Designing a nanobody against a Brevundimonas vesicularis endonuclease domain

The target was an endonuclease domain-containing protein from Brevundimonas vesicularis, of which this sequence may be a single domain. The site lay near its C-terminus, where a strand ran into a helical stretch.

Target sequence: MSLPEVLIWQRIRGHGFRRQHALGVFILDFYRAKDRLCIEIDGQQHDLARDARRDAWLADKDVRTIRIPATAVLNDPDAVAEFILSL

Starting nanobody (VHH): QVQLAESGGGLVQPGGSLRLSCSASGGDFELYISGWYRQAPGKQRELVASIVDGPDVITNYADSVKGRFTISRDNVEKRVYLEMNNLKPEDTAVYYCNAIDASGIYWGQGTQVTVSS

Predicted starting complex, target first:
Amino acid sequence: MSLPEVLIWQRIRGHGFRRQHALGVFILDFYRAKDRLCIEIDGQQHDLARDARRDAWLADKDVRTIRIPATAVLNDPDAVAEFILSL
Amino acid sequence: QVQLAESGGGLVQPGGSLRLSCSASGGDFELYISGWYRQAPGKQRELVASIVDGPDVITNYADSVKGRFTISRDNVEKRVYLEMNNLKPEDTAVYYCNAIDASGIYWGQGTQVTVSS
């Protein structure tokens, strides 16, 4: 796990999230099964077409994806975690 | 360079109402995730409300403000609002807005809300 992912996990563990959750061919950064919520911590380099196909596939399975930039986590992990837990 | 500014705070009696506004300036960005946080003296900052853009807009509230506060936004004017009704002394705090976009997280300077008889 990357540093931003570690910082988030330290704050959301014990609140119904699983890390590195496999669903189909995808590995989800964080997944809360109760409400089918996927949280992705995104770095700088992205394949937008691949991300769109992944998000569409997850949405067809009623999984909502919220993408959060790694830079936001590094700048204020407490605020990001509070936001995630409010969802 | 994005800058956030809060306005609309002040002194109000219990049971009163205030509307906070958060405006963004200084660059092009799209509001994706926005929130209102508050910090009372001697307490930790807490999330009050959040709003997420998407196919369906998602709003969430702290239990202590549900039914009394409403978060909303204007994507054209790049503004986020917090409508606060039936205010209580325990709502007294500095209120901060934030926004998250691809470049990071941004905070305003805060606006004081004081609820006192």

Residues are numbered sequentially along each chain, not by an antibody scheme. All structures and binding effects described here were computed, and none was measured.

The target's strand ran from R64 to P69, followed by helical T71, A72 and N75, the loop residue D76, and a helix bearing A79, E82, F83 and S86. At the start, the nanobody's CDR3 residues I100, S103 and I105 covered the target from P69 to D76. Its I33 (CDR1), S50 and V52 (CDR2) gathered around target F83, while Y32 and I58 met the strand. Its framework residues Y37, R45, L47, N60 and W107 lay along the target from D76 to L87.

Each trial made replacements in the nanobody and was compared with the current lead, the best design up to that point.

Trial 1, D56L+A102K, was expected to hurt binding. Position 56 in CDR2 had no steady contact as aspartate or leucine, and position 102 in CDR3 only grazed target P69 and T71 as alanine or lysine. The contacts did not explain the decline, and the starting design remained the current lead.

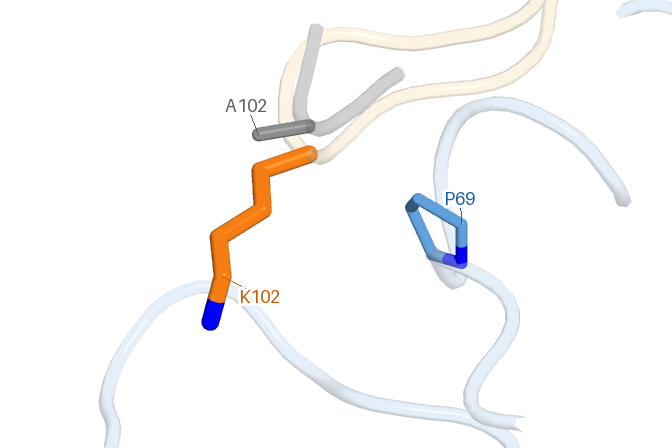
A102K is shown near target P69, with the old side chain gray, the new one orange and target residues blue. These views use one predicted model apiece and draw its polar contacts as dashes; the discussion ignores those that don't recur across predictions.

In trial 2, N98F+A102M was expected to make little difference. In CDR3, F98 lost the asparagine's faint contact with target A79, while M102 gained a backbone hydrogen bond to T71. Elsewhere, binder Y37 and R45 gained polar contacts with target E82 and binder I105 bonded to N75, but L47 let go of E82 and Y37 stopped packing against A79. Gains and losses may have cancelled, and the pair was not kept.

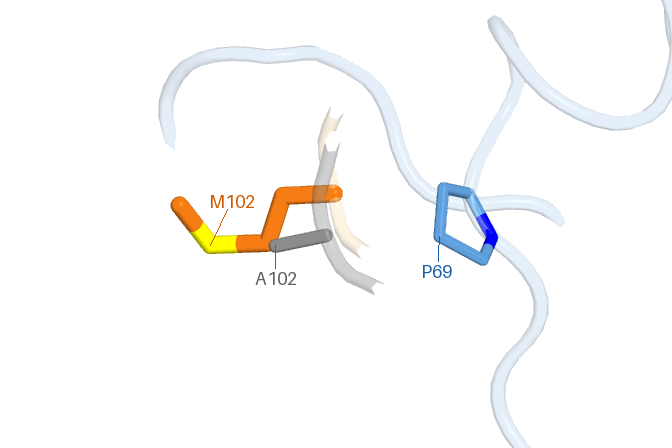
A102M is shown near target P69.

Trial 3 introduced A102S+I105L, which was expected to help. S102 stayed as marginal as the alanine. L105 kept the isoleucine's packing against target A72 and D76 and added a backbone hydrogen bond to N75, while binder I100 came to rest on A72. Leucine branches farther from the backbone than isoleucine, which may have let CDR3 settle more snugly, although neither replacement was tested alone. This design became the current lead.

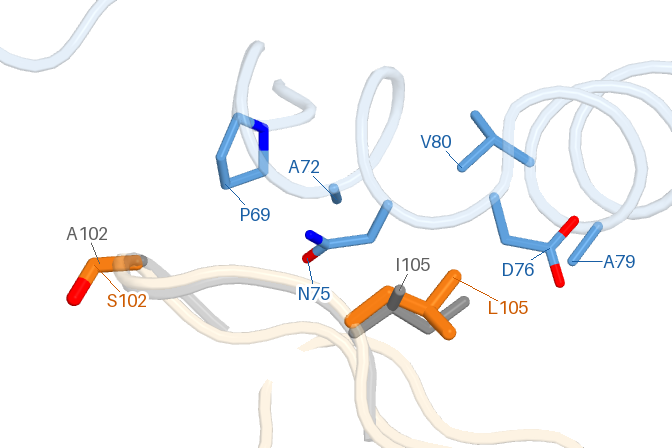
I105L and A102S are shown with target P69, A72, N75 and D76.

S50F+G104Q, in trial 4, was expected to hurt badly, and no reliable bound arrangement emerged. The small S50 had sat against target F83, and G104 had skimmed T71, A72 and N75. Either larger side chain might have crowded the interface, but there were no dependable new contacts to check.

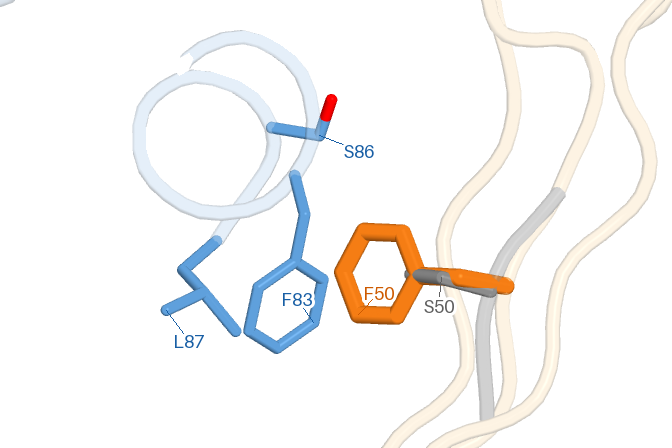
S50F is shown with target F83, S86 and L87.

Trial 5 tried Y32W+L105F and was also expected to hurt greatly, leaving the complex uncertain. In the current lead, Y32 only brushed the target strand from T65 to R67, whereas L105 fitted against A72, N75 and D76. A rigid ring may have been too bulky there, though the tryptophan could also have been responsible.

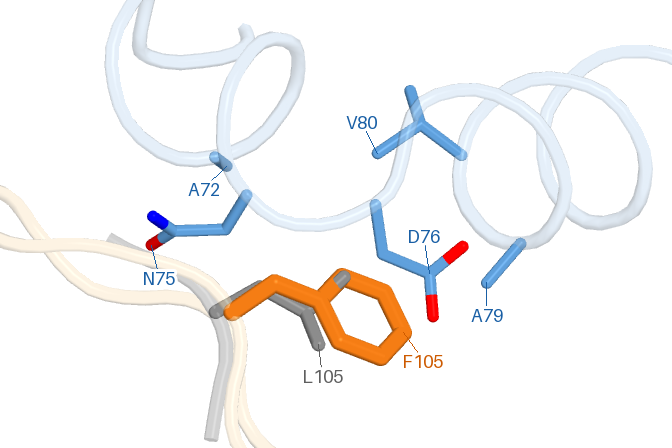
L105F is shown with target A72, N75, D76 and A79.

For trial 6, S103T+L105K was expected to hurt severely, again without a credible bound model. S103 had bonded to target T71 through its backbone, which threonine could in principle also do. Lysine might seem a match for nearby target D76, but it put a charge where leucine had packed against nonpolar A72, a possible cost.

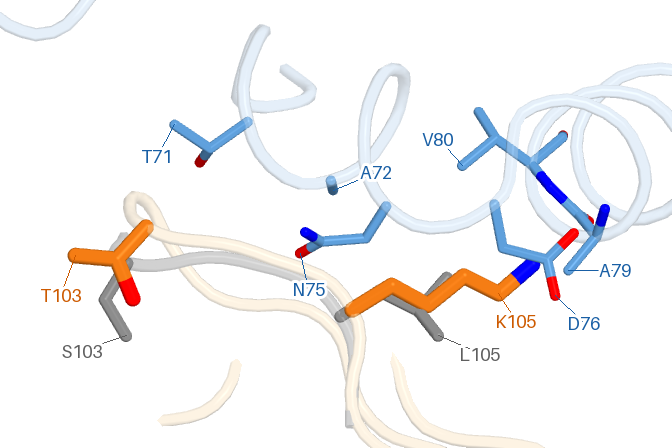
L105K and S103T are shown with target T71, A72, N75 and D76, the variant laid onto the earlier design's pose.

With I33F+I58R, trial 7 was expected to hurt considerably. F33 still leaned on target F83, but R58 gave up the isoleucine's packing against R64 and only grazed S86 and L87. Binder L47 also lost its backbone hydrogen bond to target E82. Repulsion between the arginines was a plausible cause, although the extra bulk at 33 may have contributed.

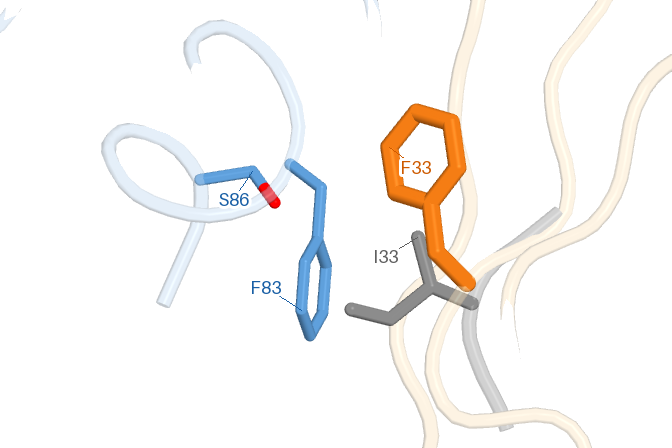
I33F is shown with target F83 and S86, the old binder laid onto the new pose.

Trial 8, I58G+L105I, was expected to hurt. Glycine had no side chain to lay against target R64. The restored I105 packed against target A72, N75 and D76 but lacked the backbone bond to N75, and binder I100 left A72, reversing the gains of trial 3. New contacts from binder D56 to target R64 and T65, and from binder G104 to T71, evidently did not compensate.

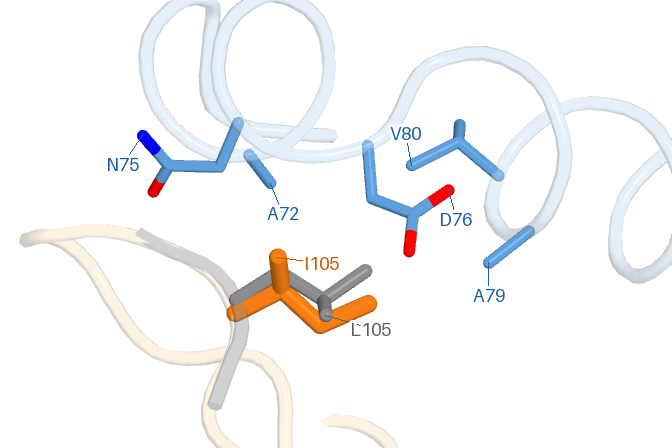
L105I is shown with target A72, N75, D76 and A79.

In trial 9, D101N+G104D was expected to help. N101, like the aspartate before it, was only in light contact with target P69. Where glycine had skimmed the surface, D104 packed against target T71 and hydrogen-bonded to N75, although binder I100 lost its packing on A72. A short carboxylate can accept a hydrogen bond from an asparagine amide, making D104 the likelier contributor. Both replacements joined the current lead, alongside S102 and L105.

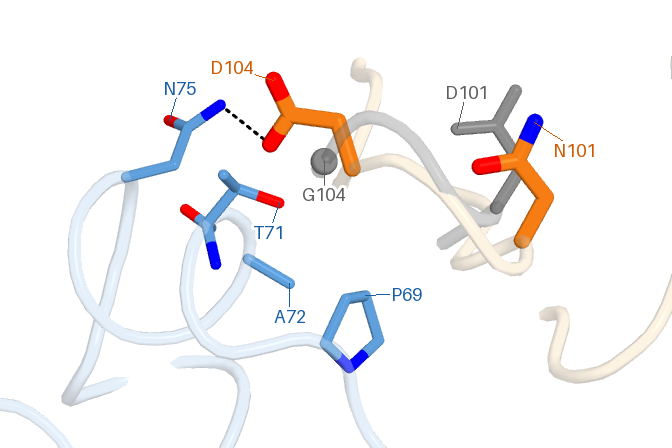
G104D and D101N are shown with target P69, T71, A72 and N75.

Trial 10 made I58D+S103Q, with no real change expected. D58 kept the packing against target R64 and added a salt bridge, but binder D56 lost the backbone hydrogen bond to R64 that it made in the current lead. Q103 preserved the backbone bond to target T71. The salt bridge may have merely offset the lost bond and the cost of shedding water, and the pair was not adopted.

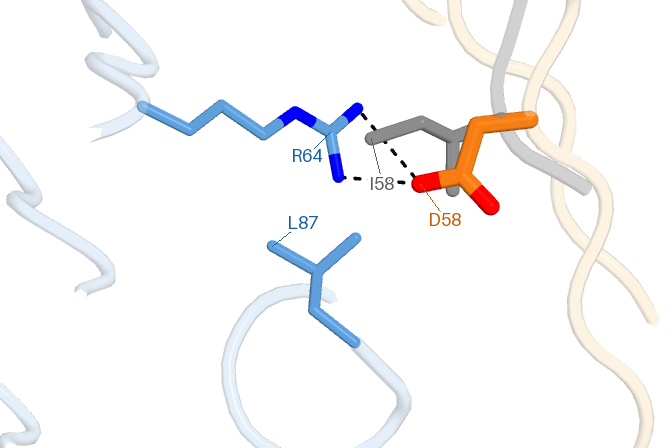
I58D is shown with target R64 and L87.

The D56S+L105V pair of trial 11 was expected to hurt substantially. S56 retained the backbone bond to target R64 and added another hydrogen bond to it. V105, however, held only A72, losing D76 and the bond to N75, while binder D104 stopped packing against T71. The losses clustered in CDR3, suggesting that valine was too short to fill leucine's place.

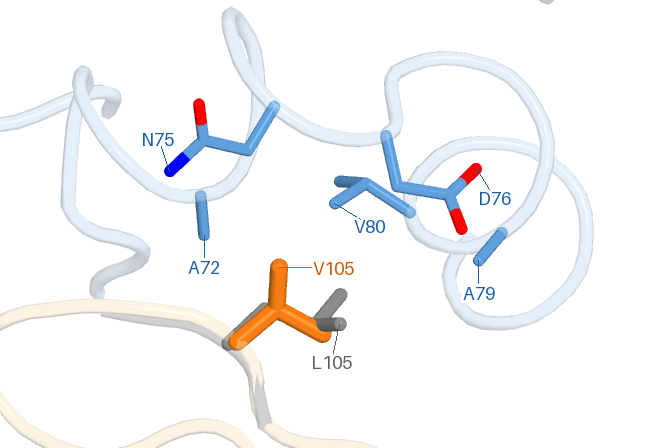
L105V is shown with target A72, N75, D76 and A79.

Trial 12 combined V52T+S103E and was expected to hurt. T52 still rested against target F83, and E103 kept the backbone bond to T71, so the contacts did not account for the result. One possibility was that threonine, though shaped like valine, brought a hydroxyl into a nonpolar patch.

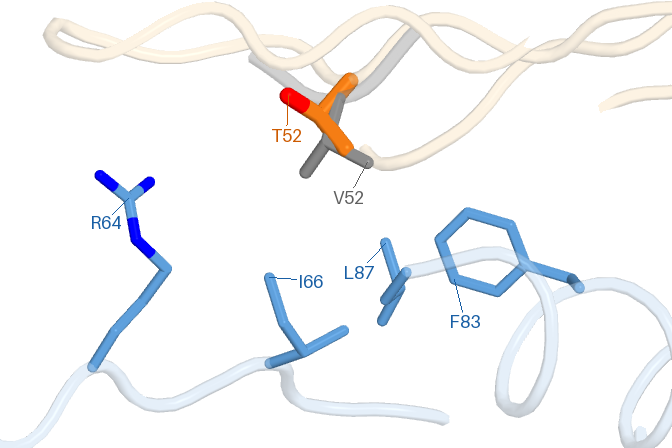
V52T is shown with target R64, I66, F83 and L87.

G54Q+D104R, in trial 13, was expected to hurt. In CDR2, G54 had hardly reached target R64, whereas Q54 packed against I66 and hydrogen-bonded to R64 and the R67 backbone. Binder S50 and V52 also gained contacts with target S86 and I66, respectively. Yet R104 lost the aspartate's hold on T71 and N75, and binder Y32 lost its hydrogen bond to the R67 backbone. Those losses apparently outweighed the richer CDR2 interface.

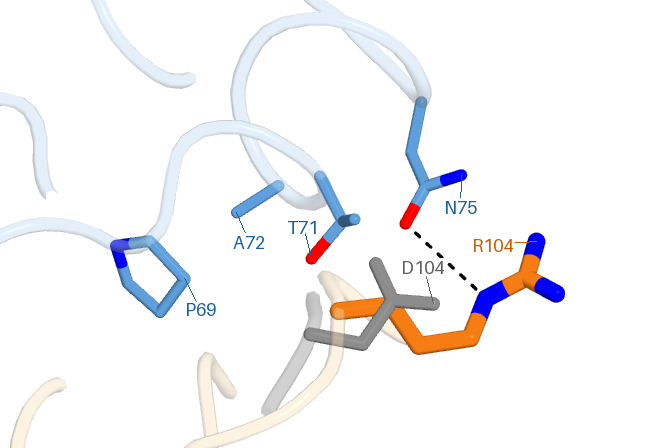
D104R is shown with target P69, T71, A72 and N75.

In trial 14, D104E+L105T was expected to hurt heavily, and the nanobody could not be placed with confidence. D104 and L105 had both bonded to target N75 while packing around it. Glutamate kept the charge but lengthened the reach, and threonine was shorter and more polar than leucine. Either could have spoiled the fit.

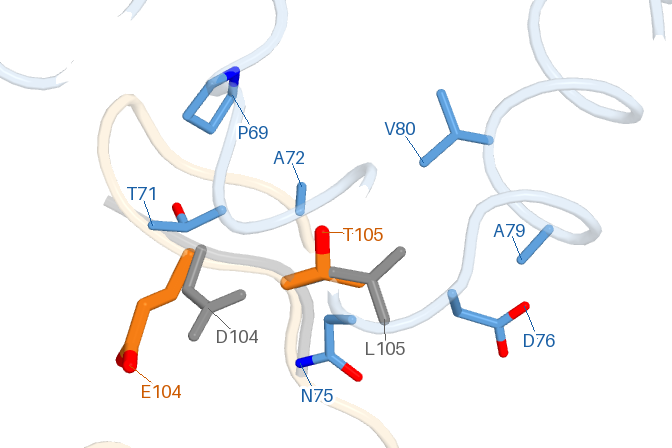
L105T and D104E are shown with target T71, A72, N75 and D76, the variant laid onto the earlier design's pose.

Trial 15, N101D+S103E, was expected to be roughly neutral, so the current lead stayed. Position 101 remained at the fringe of target P69, and E103 kept the backbone bond to T71. Unless these replacements offset each other, this pointed to D104 as the source of the gain in trial 9, and to T52 as the source of the loss in trial 12.

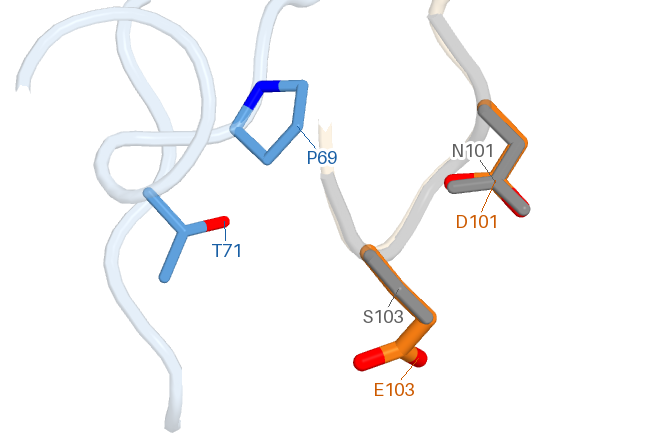
S103E and N101D are shown with target P69 and T71.

Y32L+V52W, tested in trial 16, was expected to hurt. Leucine, having no hydroxyl, lost the tyrosine's hydrogen bond to the backbone of target R67. W52 packed against I66 in place of F83, and binder D56 lost its bond to R64. The large ring may have displaced CDR2, but its effect could not be separated from that of L32.

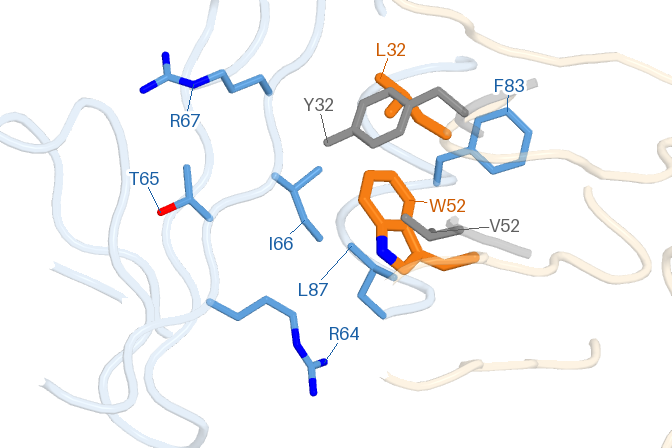
V52W and Y32L are shown with target R64, I66, R67 and F83.

Trial 17 paired V52H+G54T and was expected to hurt. H52 still met target F83, and T54 made only glancing contact with R64 and I66, little more than glycine had. Binder D56 and I58 both lost their hold on target R64. A bigger, more polar residue at 52, or the loss of glycine's flexibility, may have shifted the loop.

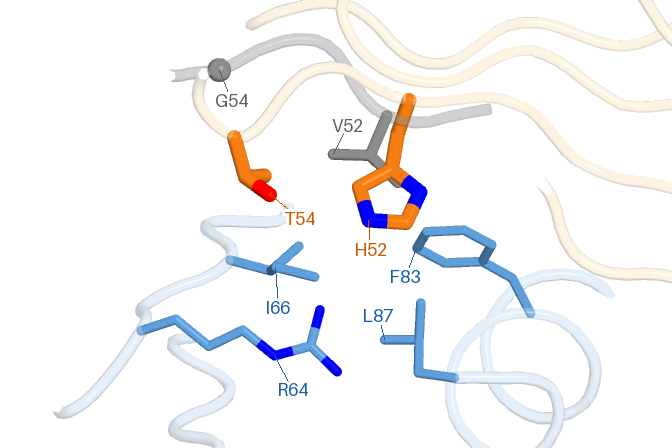
V52H and G54T are shown with target R64, I66 and F83.

In trial 18, D56E+S103N was expected to leave binding about the same and was not kept. E56 maintained the hydrogen bond to target R64, and N103 the one to T71. Both bonds came from the binder's backbone, which probably explained why these side chains could be exchanged.

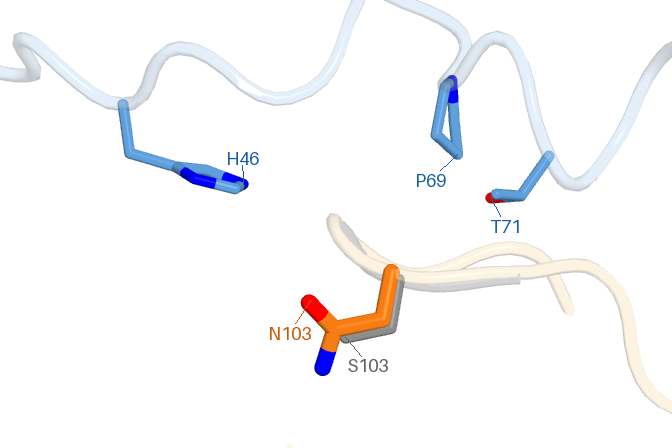
S103N is shown with target H46, P69 and T71.

Trial 19, S50G+G54T, was expected to hurt. Glycine at 50 kept only a trace of the serine's contact with target F83. T54 lost even the light touch of G54 on R64, and binder D56 again lost its bond to that residue, as in trial 17. Both thinner packing and an altered loop shape were plausible causes.

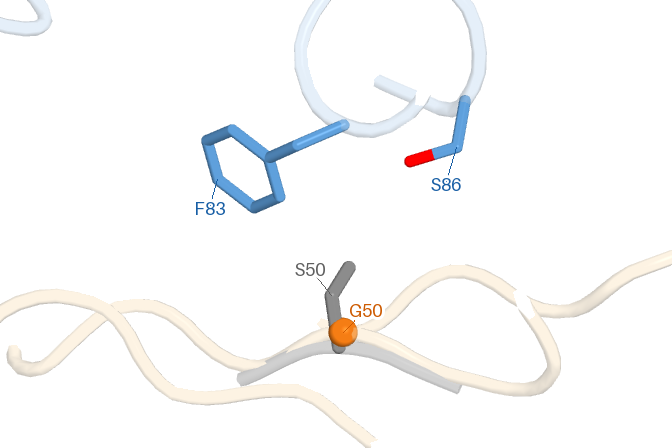
S50G is shown with target F83 and S86.

The best design overall was that of trial 9, carrying D101N+A102S+G104D+I105L, all in CDR3. It was predicted to bind far better than the start, and its interface was modelled with confidence.

Final nanobody: QVQLAESGGGLVQPGGSLRLSCSASGGDFELYISGWYRQAPGKQRELVASIVDGPDVITNYADSVKGRFTISRDNVEKRVYLEMNNLKPEDTAVYYCNAINSSDLYWGQGTQVTVSS

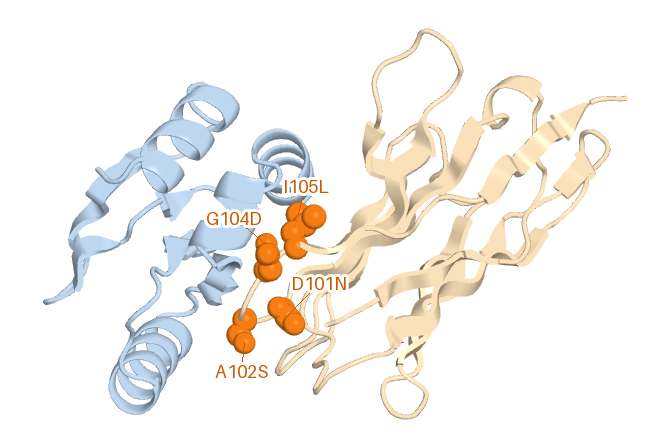
The whole final complex is shown with the target pale blue, the binder pale orange and the side chains that differ from the start as orange spheres.

The predictions favored a close CDR3 fit against target T71, A72, N75 and D76, with a short hydrogen-bond acceptor, aspartate, at binder position 104 and leucine at 105. Variants with longer residues at 104, or aromatic, charged or beta-branched ones at 105, all fared worse, though each carried a second replacement. Binder I100 covered target P69, while positions 101 to 103 looked more permissive, with 103 bonding through its backbone.

Around target F83, the predictions favored modest nonpolar side chains at binder positions 33 and 52 and a small serine at 50. Variants that added bulk there, made 52 polar or stripped 50 to glycine lost ground. Along the strand, they favored Y32 bonding to the R67 backbone, glycine at 54, and isoleucine or aspartate at 58 against R64, avoiding arginine or glycine there. Framework Y37, R45, L47, N60 and W107 were never varied, but supplied packing along the helix and polar partners for target D76. Overall, the predictions favored keeping these contacts together over adding new ones at their expense.